Side-chain substitutions in a minibinder against a cytochrome c domain-containing protein

The target is a cytochrome c domain-containing protein from Xanthomonadaceae.

Target sequence: MRRQHRRLMLWGILATTLLLFGCTPDATPNMRASKQAELGKVLFFDSSLSLDRQVSCATCHVAAKSFTDGRPVSVGVHGRSGTRNAPGLPEVRLYSELFWDGRERKLDAAVLQPLTNPKEMGNSGLYSLLDQINTQDRYKSLAQESFGVASLNEERLGIAIEAYLRSLPMPATRYDLSVTTPSLLSEEEAAGLALFRGKAACAGCHTLAGTPAALTDQLYHHTGVGFEQVAGDVAGMLRRLDDAKRQGQPIGDVVLSDADVAELGRFAVTRRPLDLGAFRTPTLRNVALTAPYMHDGSIATLREAVEREIYYRSLSRGMAINLTVTEQQQLIAFLGTFTTADSQAN

Starting binder sequence: SEDAEVRQFLEDILDNAEEVLQEYLDLIMAGNAPESELAKLTLDFNILMGLVDYIMEKPPDLTPETVRDIEERAEAARRLGREIAAL

Predicted starting complex, target first:
């Protein structure tokens, strides 16, 4: 009896002492994620982290433009143009594979690729960038608050930026609200929904399932955009891709630097014939506000994007999809219902 | 000489197209094919044959024999696809 009472009291004292010393506000998962997101936000908007000190993640992902840049292709350090349209960022949590070609599966790894891409932020390596970051008192302090260590490494850099991206709101679209409140759709928009599910066959790839609806099937499809470039120099593209891979060049560097190789799409990752010129199905969230369209931004208006998609679907099905002018207008009006309330706040 | 990488790529596309046709035929012959699987295989076949057509419109450096062989395989695949669709 006396030995057990002393052992229970010692365990009780140790547990109490540990709780007292461990009761800091920054020890909980939610508070740690909040501090990491704060650090990630500072990193995201810091243009000094690029080679020319003029480009940040926010340069290509402008908050007021649903985290797009409104350009056909992104423009990085020294005014260098990439080859791909900048997608919105809140929706990246919906994707199991990232970028237009699906070359990355982990968001914390994906956010690091722009930092060293010669067409984006242009740093020669993450090691030199991390040295620059870790000499700054601001970042030492934020790293201490976020990770308990006054420095960043590659892993912590990716975690911080990812935490910021996951902290971005992803509000319901008007379509999402209409599922329980059908009167939120006009007659024109309701007619467009029927076309989207039926005659126009959009729902097969842009699924309406989920709350909120993801508006992507997570798969890779063709629009026919870029096929002429592929046909024009298949041998050259294959050789350049193979040479780059043998040299250990990241796929992201090749596809953003070589506009012809960029058109290989998913094939650059998988080498499967069916993946040639295939791109990840983009979400339609805020699609009416994120012109231009397609992986290369080559299509300026939503109407033209719809016409292109219908044309290609007709060819691939071997059956015409004929929409009247009114039906096209109804479909386009319905696509406008994928707009979030925060996009309309201004 | 002829571009062996492009020839091999065209042959790989046609091999895949022929596999898609065989899978489609196997599903029909089993008599219980889901409509969604048949639609997917039809789409896949049309994509693969479309790639052949795009490449062959302005063929890279291929011998006349290789061009003829590719075109003959492509036409045989399209004819078989039409025969299967008529079932």
């Amino acid at each position: 009896m006396r030995r057990q009472h002393r052992r229970l009291m010692l365990w009780g004292i140790l547990a109490t002492t540990l709780l007292l010393f461990g009761c800091t506000p920054d020890a909980t998962p939610n508070m740690r994620a909040s501090k990491q997101a704060e650090l990630g936000k500072v990193l995201f908007f810091d243009s000094s982290l690029s080679l020319d000190r003029q480009v940040s993640c926010a340069t290509c992902h402008v908050a007021a433009k649903s985290f797009t840049d409104g350009r056909p292709v992104s423009v990085g350090v020294h005014g260098r143009s990439g080859t791909r349209n900048a997608p919105g960022l809140p929706e990246v949590r919906l994707y199991s594979e990232l970028f237009w070609d699906g070359r990355e599966r982990k968001l914390d790894a994906a956010v690091l690729q722009p930092l060293t891409n010669p067409k984006e932020m242009g740093n020669s390596g993450l090691y030199s960038l991390l040295d620059q970051i870790n000499t700054q008192d601001r970042y030492k302090s934020l790293a201490q608050e976020s990770f308990g260590v006054a420095s960043l490494n590659e892993e912590r850099l990716g975690i911080a930026i990812e935490a910021y991206l996951r902290s971005l709101p992803m509000p319901a679209t008007r379509y999402d609200l209409s599922v329980t409140t059908p009167s939120l759709l006009s007659e024109e928009e309701a007619a467009g929904l029927a076309l989207f599910r039926g005659k126009a066959a959009c729902a097969g790839c842009h699924t309406l399932a989920g709350t909120p609806a993801a508006l992507t099937d997570q798969l890779y499809h063709h629009t026919g955009v870029g096929f002429e470039q592929v046909a024009g120099d298949v041998a050259g593209m294959l050789r350049r891709l193979d040479d780059a891979k043998r040299q250990g060049q990241p796929i992201g560097d090749v596809v953003l630097s070589d506009a012809d190789v960029a058109e290989l799409g998913r094939f650059a990752v998988t080498r499967r014939p069916l993946d040639l010129g295939a791109f990840r199905t983009p979400t339609l969230r805020n699609v009416a506000l994120t012109a231009p369209y397609m992986h290369d931004g080559s299509i300026a208006t939503l109407r033209e994007a719809v016409e292109r998609e219908i044309y290609y679907r007709s060819l691939s099905r071997g059956m015409a999809i004929n929409l009247t002018v009114t039906e096209q207008q109804q479909l386009i009006a319905f696509l406008g219902t994928f707009t979030t309330a925060d996009s309309q706040a201004n | 000489s002829e571009d062996a990488e492009v020839r091999q790529f065209l042959e790989d596309i046609l091999d895949n197209a022929e596999e898609v046709l065989q899978e489609y035929l196997d599903l029909i012959m089993a008599g219980n094919a889901p409509e969604s699987e048949l639609a997917k295989l039809t789409l896949d076949f049309n994509i693969l044959m479309g790639l052949v057509d795009y490449i062959m419109e302005k063929p890279p450096d291929l011998t006349p024999e290789t061009v003829r062989d590719i075109e003959e395989r492509a036409e045989a695949a399209r004819r078989l696809g039409r025969e299967i669709a008529a079932l």

Every structure and outcome here reflects how a predictive model sees the interface; none was measured in a laboratory.

1. Asn16Ile in the binder's first helix and Leu48Pro in its second are together predicted to be strongly deleterious. Leu48 originally rests against target Pro273 and Leu274, which Asn16 only grazes; the variant cannot be placed reliably. Proline probably disrupts the helix, although the substitutions are not tested separately. The starting design remains the incumbent, the best so far.

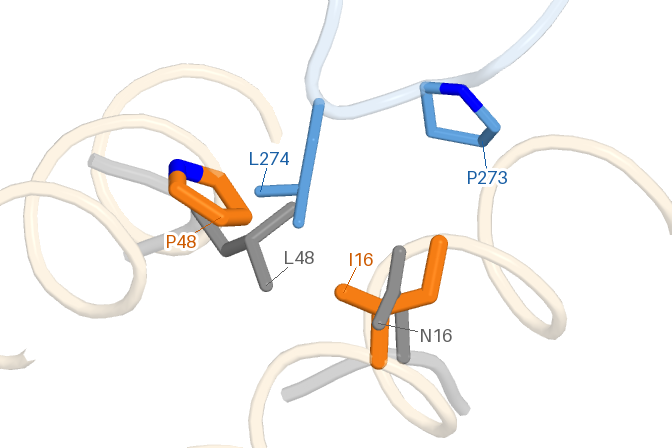
Asn16Ile and Leu48Pro beside target Pro273 and Leu274, with old side chains gray, new ones orange and target residues blue. Throughout, dashed lines are the polar contacts of just the one model drawn; the text follows the consensus of the predictions, so the two can differ.

2. Phe9Lys, in the first helix, gives far lower predicted affinity and is dropped. Phe9 lies against target Val234, Leu238, Phe267 and Leu276, whereas the lysine variant finds no convincing binding position. Burying a charge in this nonpolar patch is probably costly.

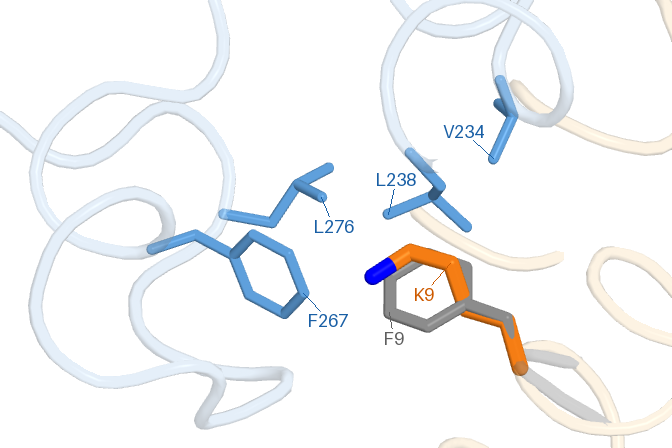
Phe9Lys, overlaid on the earlier design's pose, with target Val234, Leu238, Phe267 and Leu276.

3. Leu43Glu, in the second helix, is predicted to be strongly beneficial. Leucine merely touches target Ser316. Glutamate hydrogen-bonds to that serine and forms salt bridges with target Arg313 and Arg317, suggesting that this positive patch rewards an opposite charge. Binder Asn16 and Ile47 also gain contact with target Pro273 and Ser316, respectively. The variant becomes the incumbent.

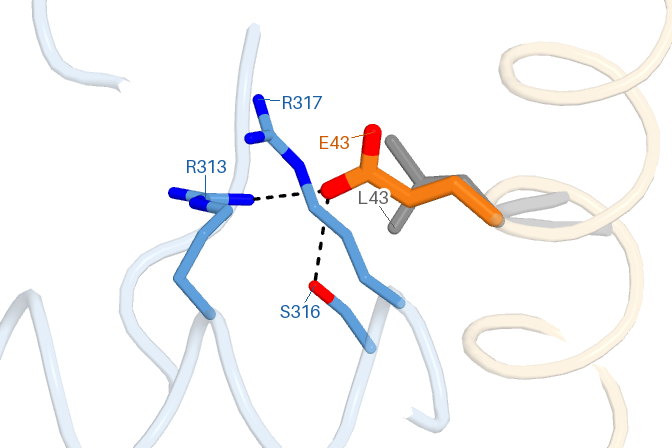
Leu43Glu with target Arg313, Ser316 and Arg317.

4. With Glu5Tyr and Ile13Trp, both in the first helix, predicted affinity is lower, and the incumbent stands. Tyr5 trades a salt bridge to target Arg239 for broader packing and a hydrogen bond to target Asp242. Trp13 reaches beyond target Pro273 to Phe267 and Leu276. The added contact may not repay the lost charge pair or the extra bulk, but neither substitution can be blamed alone.

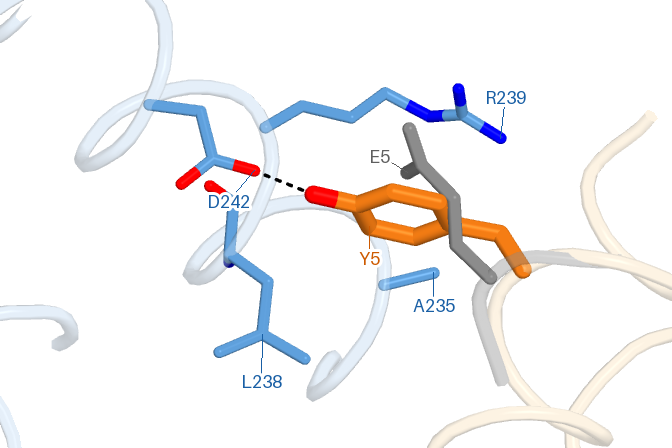
Glu5Tyr with target Ala235, Leu238, Arg239 and Asp242.

5. Asp3Asn in the first helix, paired with the reversion Glu43Leu, is predicted to be strongly deleterious and is discarded. Position 3 loses its salt bridge to target Arg239, and position 43 loses those to target Arg313 and Arg317. Step 3 suggests that the reversion explains much of the decline; the share due to Asn3 is unknown.

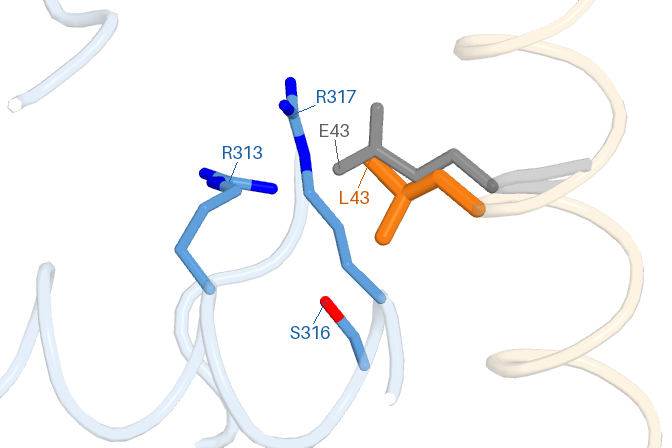
Glu43Leu with target Arg313, Ser316 and Arg317.

6. Asn46Asp, in the second helix, sharply lowers predicted affinity, so Asn46 stays. Its hydrogen bond to the backbone of target Ser316 disappears in the variant, as does the salt bridge between binder Glu43 and target Arg313. A likely reason is that an amide can donate a hydrogen bond to a backbone carbonyl, while a similarly shaped carboxylate cannot.

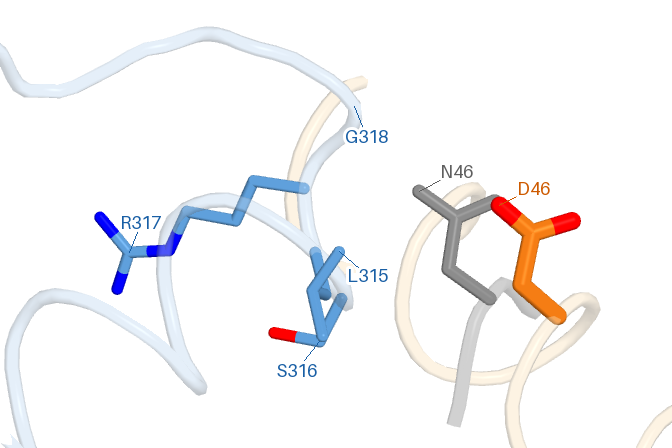
Asn46Asp with target Leu315, Ser316, Arg317 and Gly318.

7. Leu51Ile, in the second helix, is predicted to be neutral and is not adopted. Both isomers lie against target Phe227 and Leu276, so the branching of the side chain seems to matter little here.

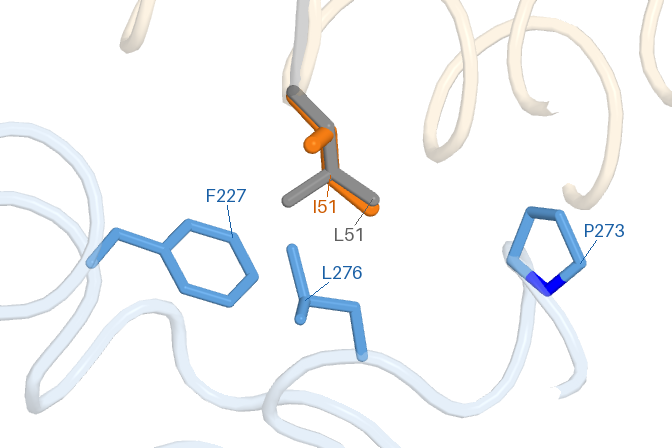
Leu51Ile with target Phe227, Pro273 and Leu276.

8. Pro59His, in a binder loop, gives higher predicted affinity and joins the incumbent. Proline has no lasting contact with the target, while histidine hydrogen-bonds to the backbone of target Ala231. Binder Tyr54 and Ile55 also gain contact with target Glu228 and Ala231, respectively. The benefit may come from the new bond, the adjusted packing or both.

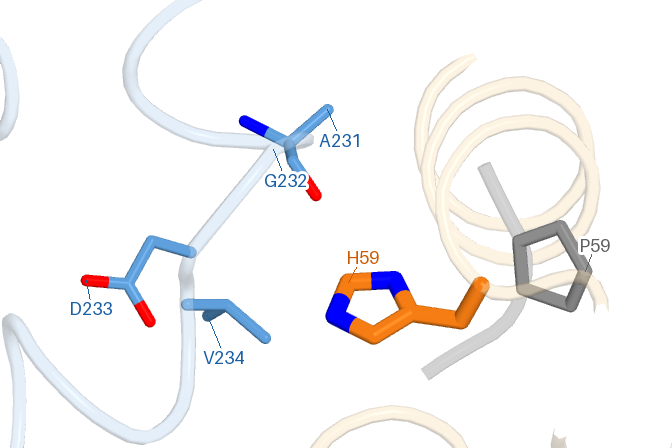
Pro59His with target Ala231, Gly232, Asp233 and Val234.

9. Phe9Val in the first helix and Tyr54Leu in the second are jointly predicted to be beneficial, and both are carried forward. Val9 retains only target Val234 from the phenylalanine's patch, while binder Ile13 picks up target Leu276. Leu54 keeps the tyrosine's contacts with target Phe227, Glu228 and Ala231. Smaller nonpolar side chains apparently suffice, but the contacts do not clearly explain the gain, and neither substitution is isolated.

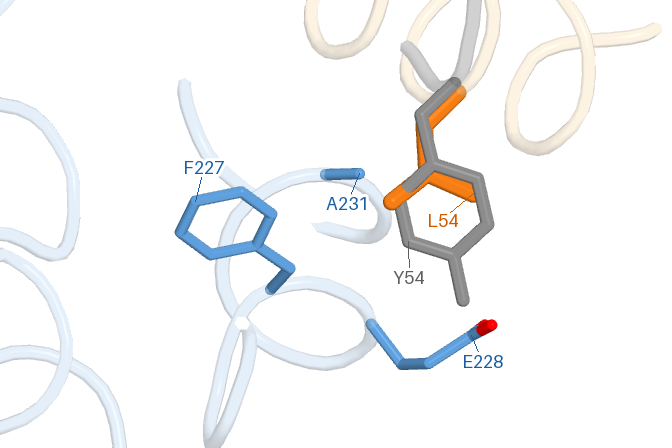
Tyr54Leu with target Phe227, Glu228 and Ala231.

10. Leu51Asn leaves predicted affinity about the same, and the incumbent keeps leucine. Asparagine still meets target Phe227 but no longer reaches Leu276, which suggests that this particular contact is dispensable.

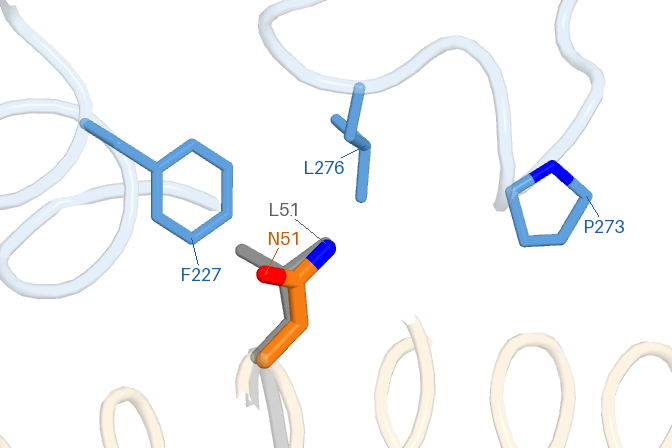
Leu51Asn with target Phe227, Pro273 and Leu276.

11. For Lys58Tyr, at the end of the second helix, the prediction is neutral, and Lys58 remains. Both residues touch target Ala231 and Gly232, but tyrosine replaces the salt bridge to target Glu228 with simple packing. The interactions may be of similar worth.

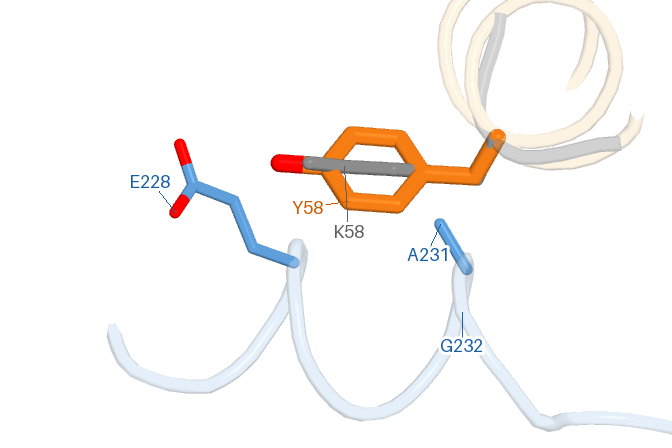
Lys58Tyr with target Glu228, Ala231 and Gly232.

12. Asn16Phe makes little difference to predicted affinity and is set aside. In the incumbent, Asn16 touches target Pro273 and hydrogen-bonds to the backbone of Leu274. Phenylalanine gives up that bond but spreads across target Arg272, Pro273 and Leu274, which plausibly compensates.

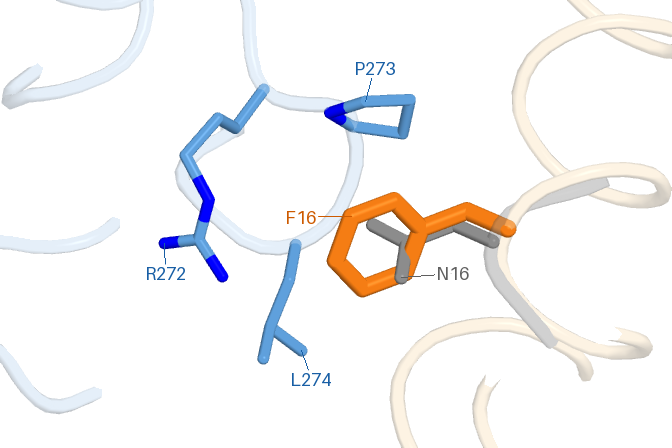
Asn16Phe with target Arg272, Pro273 and Leu274.

13. Ile47Pro in the second helix and His59Tyr in the loop are together predicted to be deleterious; neither is kept. Pro47 retains target His222 but loses Leu274 and Ser316, and binder Glu43 also loses hold of that serine. Tyr59 shifts the backbone hydrogen bonding from target Ala231 to Val234 and Ala235. Helix distortion by proline is a plausible cause, though the pairing leaves this unproven.

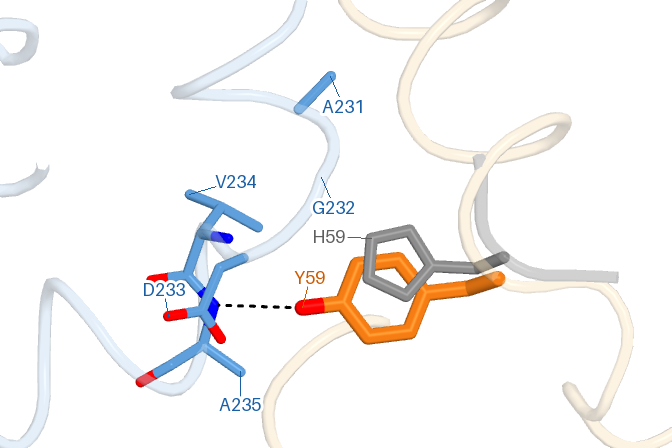
His59Tyr with target Ala231 through Ala235.

14. Asp12Gly, in the first helix, is predicted to be neutral, leaving the incumbent unchanged. Either residue only brushes target Pro273, so there seems to be little interaction to lose.

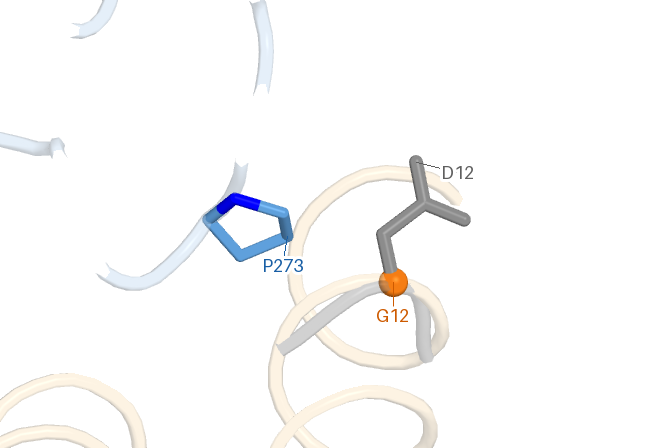
Asp12Gly with target Pro273.

15. After Leu51Lys, predicted affinity is essentially unchanged, and leucine is retained. Lysine preserves contact with target Phe227 and Leu276 and adds hydrogen bonds to target His222 and the Leu276 backbone. Its hydrocarbon stem probably stands in for leucine, while the new bonds may just offset the cost of drawing its charged tip out of water.

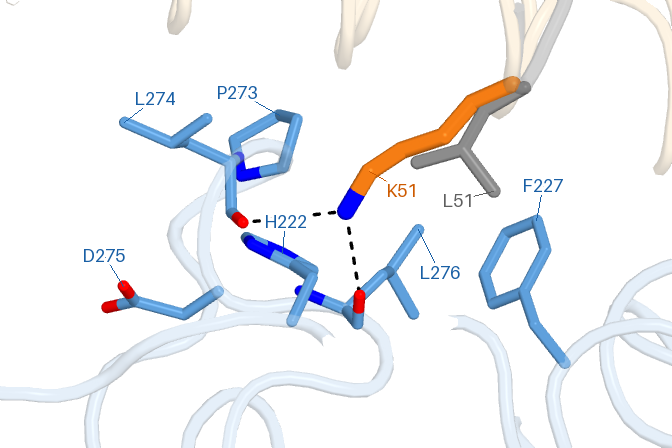
Leu51Lys with target His222, Phe227 and Pro273 through Leu276.

16. Val6Ala, in the first helix, has a neutral predicted effect and is not taken up. Both side chains make only glancing contact with target Ala235. Elsewhere, binder His59 gains hydrogen bonds to the target backbone while binder Lys58 loses its salt bridge, changes that may cancel.

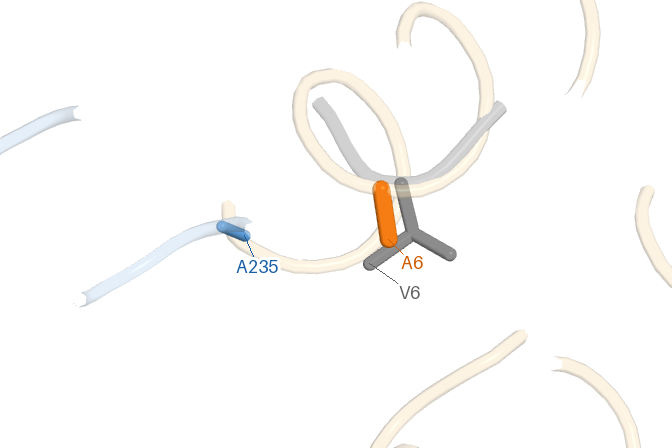
Val6Ala with target Ala235.

17. Asn16Glu is predicted to be neutral, so the incumbent holds. Like asparagine, glutamate touches target Pro273 and hydrogen-bonds to the Leu274 backbone, and it adds a salt bridge to target Arg272. The contacts do not explain why this brings no advantage.

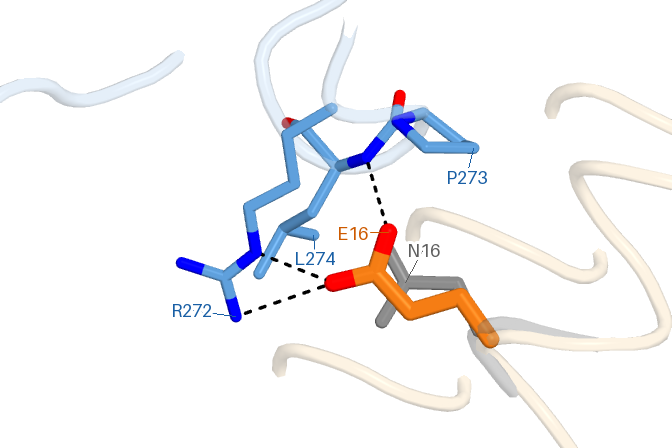
Asn16Glu with target Arg272, Pro273 and Leu274.

The best design overall is the incumbent from step 9, carrying Phe9Val, Leu43Glu, Tyr54Leu and Pro59His. Its interface is modelled with confidence, and its predicted affinity is far higher than that of the starting design.

Final binder sequence: SEDAEVRQVLEDILDNAEEVLQEYLDLIMAGNAPESELAKLTEDFNILMGLVDLIMEKHPDLTPETVRDIEERAEAARRLGREIAAL

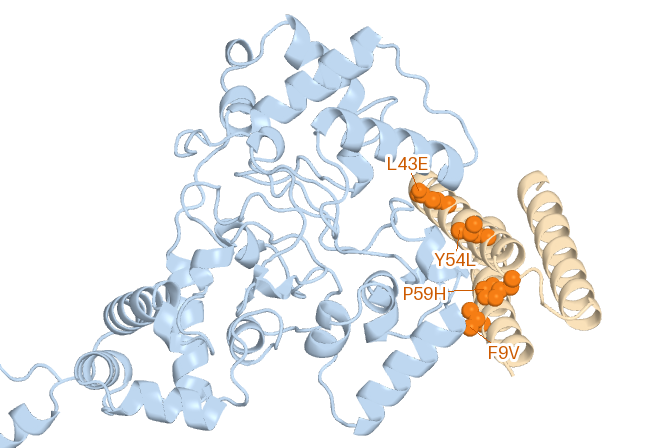
The whole final complex, with the target pale blue, the binder pale orange and side chains that differ from the start as orange spheres.

Against this target, the predictions most clearly favor well-matched polar groups on the binder's second helix: glutamate at 43, facing target Arg313 and Arg317, and asparagine at 46, bonded to the backbone of target Ser316. They also prefer histidine to proline at binder position 59, within reach of the backbone of target Ala231.

The favored nonpolar face sets binder Ile13, Ile47 and Leu48 against the target surface around Pro273 and Leu274, although none of these positions is varied alone. Binder Val9 and Leu54, favored as a pair over the aromatic originals, meet target Val234 and Phe227, respectively. Binder positions 6, 12, 16, 51 and 58 tolerate the single substitutions tried, with no predicted gain even where contacts are added.

The predictions argue against lysine at binder position 9, leucine at 43 and aspartate at 46. On the weaker evidence of paired substitutions, they also disfavor proline at 47 or 48 and large aromatic residues at 5 and 13 together.